The target is an HTH myb-type domain-containing protein from Sphingomonadales.

Target sequence: MNTETAPKEAVRKARKYCVAQKARDDRLLRCLRILEAAADEGKECPTNAYLADMLGYAAPNMASGVVSLLETMGFIKVQRGRRNRVVTIVKTGSRTAGTVTSRKPGDWTEDQDAILMDGLAEGVGFTEIGRIVHKSKHACISRFNKLAAEMGEQAI

Starting minibinder sequence: MERERERRELPFDIKREGNRYIVSYSAFLEMARGYNFDPELLRAQEAIIKSNPDAAGLVLKLLLSQDGIEPEGFVYREGDYFIIEED

The two are predicted to dock like this:
């Protein structure tokens, strides 16, 4: 009479596989709380160098990946300029201080980056994304590789 | 730590059983909708939840954290439920 053993084994397996995921989760939670605090206090958005230090990363581009993932997951909105960014906390509407600077023609805007990353997460191809953001397929691939490298999330 | 005793730490049809929080998929979606007012961002969260059960667990932990609830355990899916198990 042992037909219920499978759920118990699945729970043990899931627990083992979640250990590495927990470490990733903890970094995302910590990053979100840092951004929330900055927004609530009306301070400028922390730099990627600061976030990398606080999250235990060796390089700022890894913190950029965490910020982008929080944005992709819908917890924050990020308005990116050439030299700064403003983060809005979706739940509260609170935002970090400052205004973004105008971008140059040919730069990737935050909307274009978001469309690229959202589209890829939903299985939209680079050719279609390129038509939407008015960039070549090659430009989209190059931009994705750069953004993905900045996420630095080999451990996800 | 346990400052929310009077609030009954079950704001979204979350059940507590011993060292586990149990969240139905429908309660999870209602919670996500309650925290996201932007239709595009809500759609992105739902797409992640549907496509990757492990990412759904992360979304759940992030939503709870924004409500001041920080489960310390790990999250896994069991059928139509998400289980958060404290260590």
């Amino acid at each position: 009479m042992n037909t219920e053993t499978a759920p118990k084994e699945a729970v043990r397996k899931a627990r083992k596989y979640c250990v590495a995921q927990k470490a990733r989760d903890d970094r995302l939670l910590r990053c979100l709380r840092i951004l929330e605090a900055a927004a609530d206090e009306g301070k400028e958005c922390p730099t990627n160098a600061y976030l990398a230090d606080m999250l235990g990363y060796a390089a700022p581009n890894m913190a950029s990946g965490v910020v982008s993932l929080l944005e992709t997951m819908g917890f924050i909105k990020v308005q990116r300029g050439r030299r700064n960014r403003v983060v809005t906390i979706v739940k509260t509407g609170s935002r970090t201080a400052g205004t973004v600077t105008s971008r140059k023609p040919g730069d990737w805007t935050e909307d274009q980056d978001a469309i690229l990353m959202d589209g890829l997460a939903e299985g939209v191809g680079f050719t279609e994304i390129g038509r939407i953001v008015h960039k070549s397929k090659h430009a989209c691939i190059s931009r994705f590789n750069k953004l993905a490298a900045e996420m630095g999330e080999q451990a996800i | 730590m346990e400052r929310e005793r009077e609030r009954r730490e079950l704001p979204f049809d979350i059940k507590r059983e011993g060292n586990r929080y149990i969240v139905s998929y429908s309660a999870f979606l209602e919670m996500a909708r309650g925290y996201n007012f932007d239709p595009e961002l809500l759609r992105a969260q739902e797409a992640i939840i549907k496509s990757n059960p492990d990412a759904a667990g992360l979304v759940l932990k992030l939503l709870l954290s924004q409500d001041g609830i920080e489960p310390e355990g790990f999250v896994y899916r069991e059928g139509d439920y998400f289980i958060i198990e404290e260590d």

All structures and outcomes here were computed by prediction, and none was measured.

As far as predicted binding went, S65Y was roughly neutral. On binder helix 4, serine had only grazed target L29 and R33. Tyrosine lay across target L29, L32, R33 and E36 and hydrogen-bonded to E36. The added contacts brought no clear gain, so the starting design remained the parent, the best design so far and the basis for new edits.

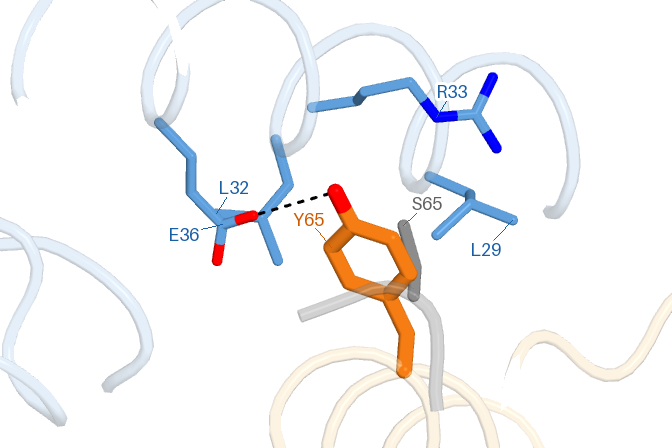
S65Y, with the old side chain in gray, the new one in orange, and target L29, L32, R33 and E36 in blue. The close-ups each come from a single predicted structure, whose polar contacts are dashed; the description keeps to bonds found in a majority of the models.

With E70M/F74V/V75Y/E85D, predicted binding went down. In the parent, loop residue E70 formed a salt bridge with target R33, and F74 on strand 3 rested against target C18. Binder V75 and E85 had no consistent partner. The variant could not be placed reliably on the target, so lost charge pairing and aromatic packing were only possible causes.

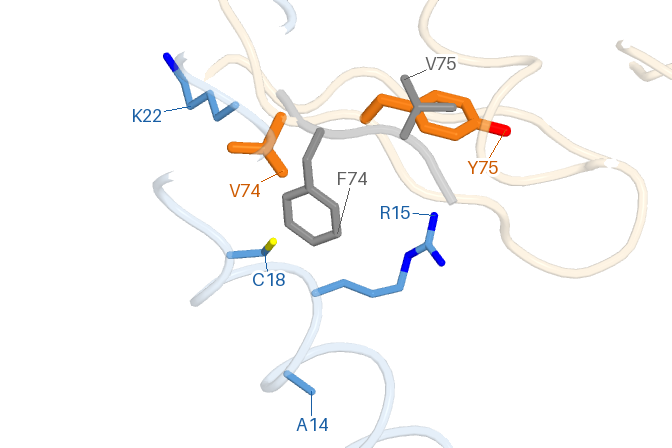
F74V and V75Y near target A14, R15, C18 and K22.

The L63P/E70R/F74L/E78K variant was a weaker predicted binder than the parent, and its binding mode was uncertain. Binder L63 had packed against target F75, and proline there could distort helix 4. E70R also put a positive charge where an acid had paired with target R33. Neither effect could be separated from the two edits on strand 3.

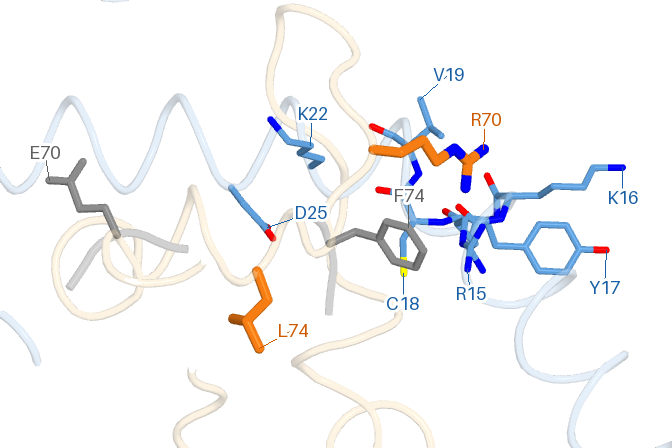
F74L and E70R, overlaid on the parent's pose, with target R15, Y17, C18, V19, K22 and D25.

For R43M/E78N, predicted affinity worsened, and no dependable complex emerged. Neither binder R43 on helix 3 nor E78 on strand 3 had held a steady contact with the target, so the contacts did not explain the loss.

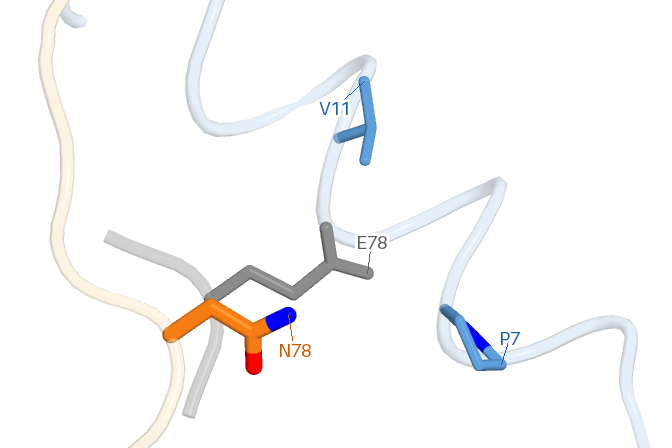
E78N, overlaid on the parent's pose, with target P7 and V11.

In terms of modelled binding, L41P/L62R was detrimental and left the binder's placement unresolved. L41 on helix 3 had touched target G74, K77 and V90, while L62 on helix 4 sat among target L29, L70, M73 and F75. A proline in a helix and a charge in a hydrophobic patch were both plausible causes.

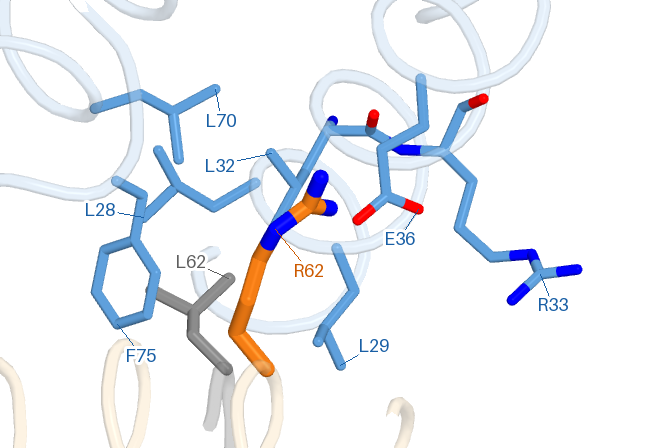
L62R, overlaid on the parent's pose, among target L28, L29, L32, L70 and F75.

With D54E/E70T/Y76F, predicted binding stayed about level, and the parent was kept. On helix 4, D54 had leaned on target Q21, whereas the longer glutamate formed a salt bridge with target R24. Threonine at binder position 70 gave up the bridge to target R33, and position 76 stayed out of steady contact. The gain and loss may have cancelled.

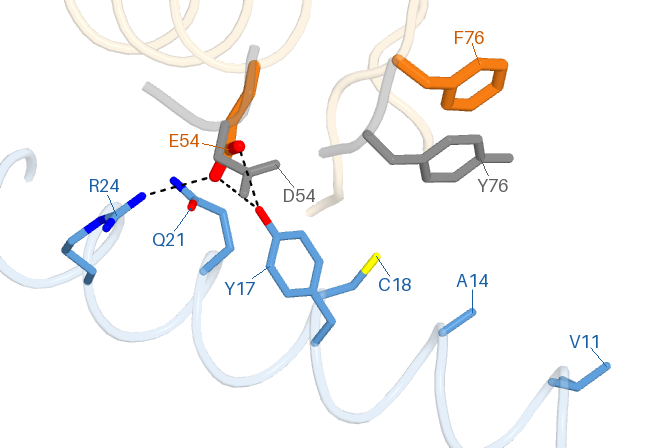
D54E and Y76F with target Y17, C18, Q21 and R24.

The S65Y/P71A variant was a stronger predicted binder and became the parent. Y65 again covered target L29, L32, R33 and E36, with its hydrogen bond to E36, and binder D54 gained contact with target Y17. Loop position 71 had no regular partner before or after. Since S65Y alone had been neutral, P71A appeared to matter, alone or with the tyrosine, perhaps by relaxing the loop after helix 4.

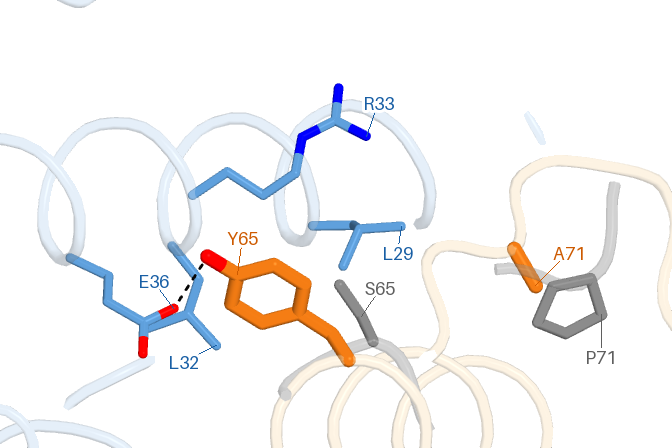
S65Y and P71A with target L29, L32, R33 and E36.

For L62W, predicted affinity worsened sharply. Leucine had nestled among target L29, L32, L70, M73 and F75, and with tryptophan no reliable bound arrangement was found. Both side chains are hydrophobic, which suggested that the large, rigid indole did not fit the available space.

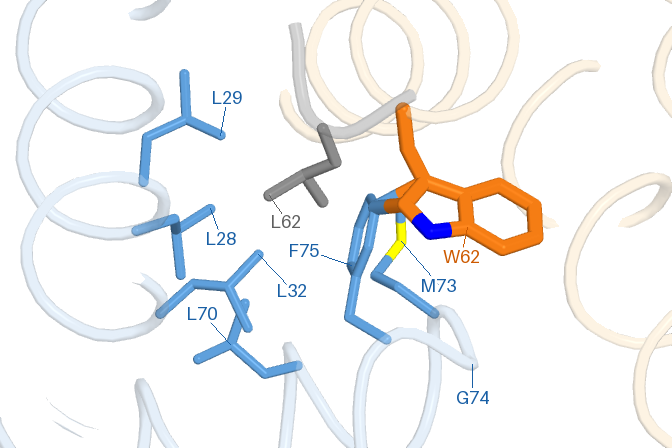
L62W among target L28, L29, L32, L70, M73 and F75.

As far as computed binding went, N36H/F74I was about neutral and was not kept. Binder loop position 36 only skimmed target V90 either way. Isoleucine preserved the phenylalanine's contacts with target C18, V19 and K22, suggesting that an aromatic ring was not essential there.

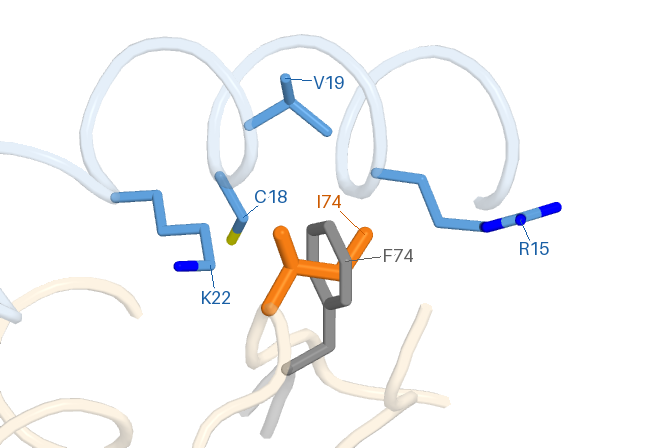
F74I beside target R15, C18, V19 and K22.

With L58S, predicted binding went up, and the edit was carried forward. This helix 4 leucine had lain against target D25, L28 and M73. Serine kept the M73 contact and hydrogen-bonded to target R24 and D25. A small hydroxyl side chain probably suited this charged rim of the hydrophobic patch better than a nonpolar one.

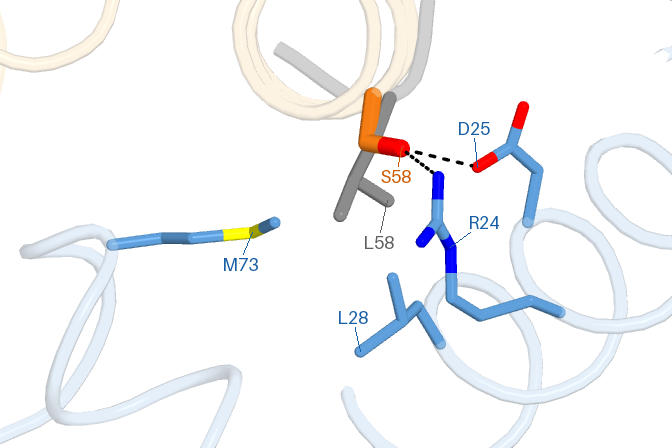
L58S beside target R24, D25, L28 and M73.

The A44N/L63K/F74E variant was predicted to bind far more weakly than the parent and could not be positioned with confidence. Binder A44 had merely brushed target T72, but L63 had packed against target F75, and F74 against target C18, V19 and K22. Putting charges at those two hydrophobic contacts was a likely cause, though no edit was isolated.

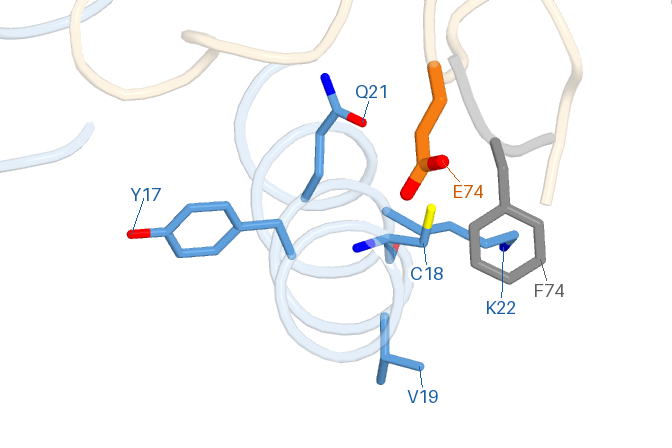
F74E, overlaid on the parent's pose, with target Y17, C18, V19, Q21 and K22.

For N36T/Q66M/F74I/V75A, predicted affinity improved, giving a new parent. On helix 4, methionine traded the glutamine's hydrogen bond to target E36 for packing. It kept contacts with target L32, F75 and K91, including a backbone hydrogen bond to K91, and plausibly suited that largely nonpolar surface. On strand 3, I74 lost contact with target V19, while the A75 backbone hydrogen-bonded to target Q21. Binder T36 remained peripheral, and D54 gained a hydrogen bond to target Q21 and a salt bridge to R24. The credit belonged to the set as a whole.

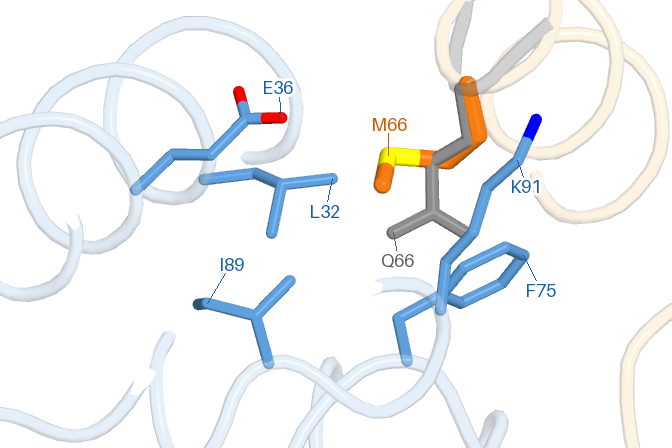
Q66M, with the old binder overlaid on the new pose, near target L32, E36, F75, I89 and K91.

As for predicted binding, V59L was detrimental. Both side chains reached target M73 and F75 from helix 4. However, binder D54 lost its backbone hydrogen bond to target Q21, and binder S58 and I74 lost contact with target M73 and K22, respectively. The larger leucine may have nudged the binder out of its fit.

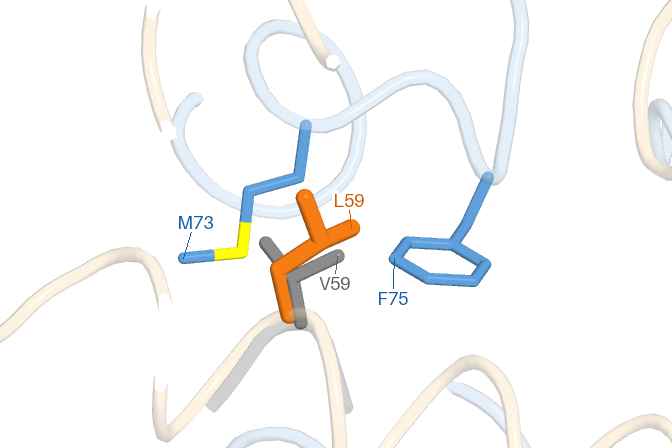
V59L against target M73 and F75.

With D54R/Y65S, predicted binding fell steeply. Arginine touched target Y17 and made a backbone hydrogen bond to target R24, but the aspartate's salt bridge to R24 and hydrogen bonds to Q21 were gone. Serine gave up the tyrosine's broad packing and its bond to target E36. Either loss could have contributed, as could repulsion between the arginines.

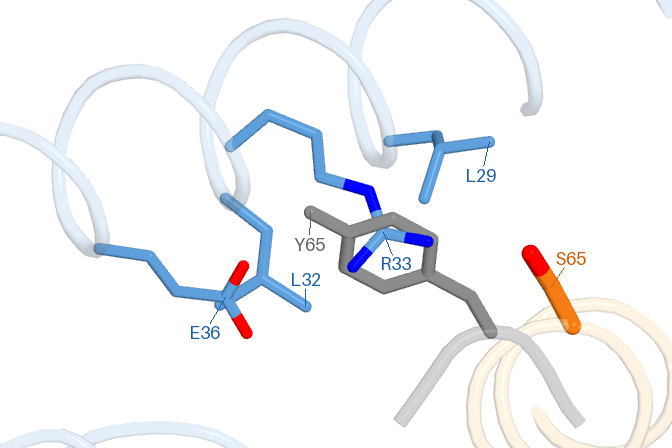
Y65S beside target L29, L32, R33 and E36.

The F37K/D54E/Y65D/D67N variant was a far weaker predicted binder than the parent. D65 touched target L29 and paired with R33, but lost L32 and E36, and binder E70 lost its own bridge to R33. D67N removed a salt bridge to target K91. Binder E54 kept the bridge to target R24, and position 37 had no steady partner either way, so the edits at 65 and 67 were the likelier causes.

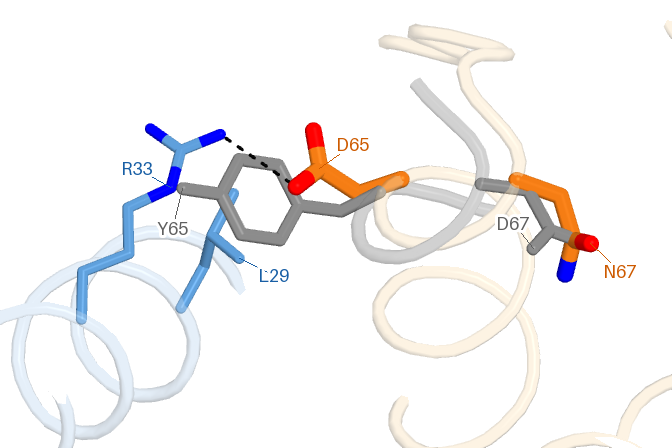
Y65D and D67N, with the old binder overlaid on the new pose, near target L29 and R33.

For L29K/L41A/A44I, predicted affinity improved, and the edits were kept. On helix 3, position 41 switched from target V90 to M73 as it shrank, while position 44 still only grazed target T72. Binder position 29, on helix 2, made no steady contact. The whole binder shifted: its Y35 left target F75, V90 and K91, while its F37, K61 and Y65 gained target V90, L29 and K91, respectively. The benefit may have come from this reseating, which could not be assigned to one edit.

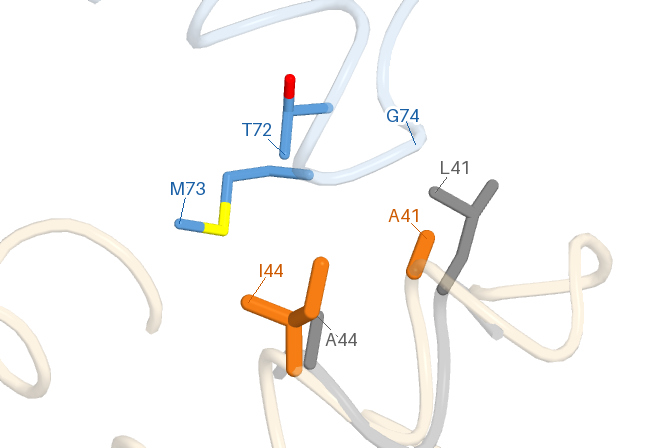
L41A and A44I, with the old binder overlaid on the new pose, near target T72, M73 and G74.

That variant was the best design overall, with a confidently modelled interface and far better predicted binding than the start. It carried L29K/N36T/L41A/A44I/L58S/S65Y/Q66M/P71A/F74I/V75A.

Final sequence: MERERERRELPFDIKREGNRYIVSYSAFKEMARGYTFDPEALRIQEAIIKSNPDAAGSVLKLLLYMDGIEAEGIAYREGDYFIIEED

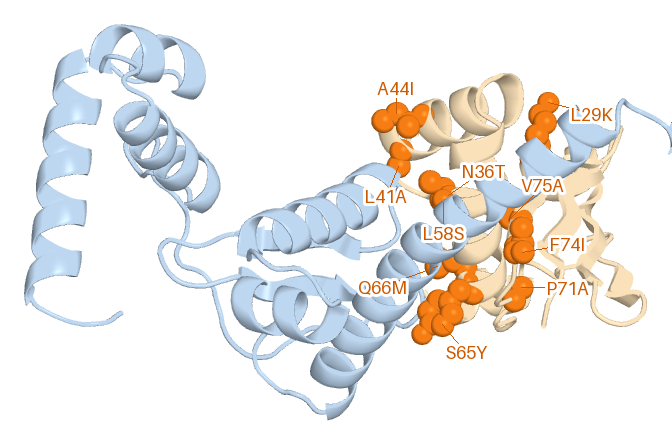
The final complex, with the target in pale blue, the binder in pale orange, and side chains that differ from the start as orange spheres.

The predictions favored a binder that laid helix 4 across the target's hydrophobic patch around L29, L32, L70 and F75. At the center they favored moderately sized nonpolar side chains: leucine at binder positions 62 and 63, and valine over leucine at 59. Methionine at 66 and a tyrosine at 65 reaching target E36 extended that surface, though both were gained only in combination with other edits, as were the alanines at 41, 71 and 75.

At the rim, the favored designs used polar side chains: serine at 58 and lysine at 61 facing target D25, an acid at 54 near target Q21 and R24, and glutamine at 45 bonding to the backbone of target M73. They also kept isoleucine or phenylalanine at 74 against target C18. The clearest thing to avoid was extra bulk at 59 or 62. Variants with several edits also argued against prolines in the interface helices, charges at 62, 63 or 74, a positive charge at 54, and replacing Y65 with a small polar residue.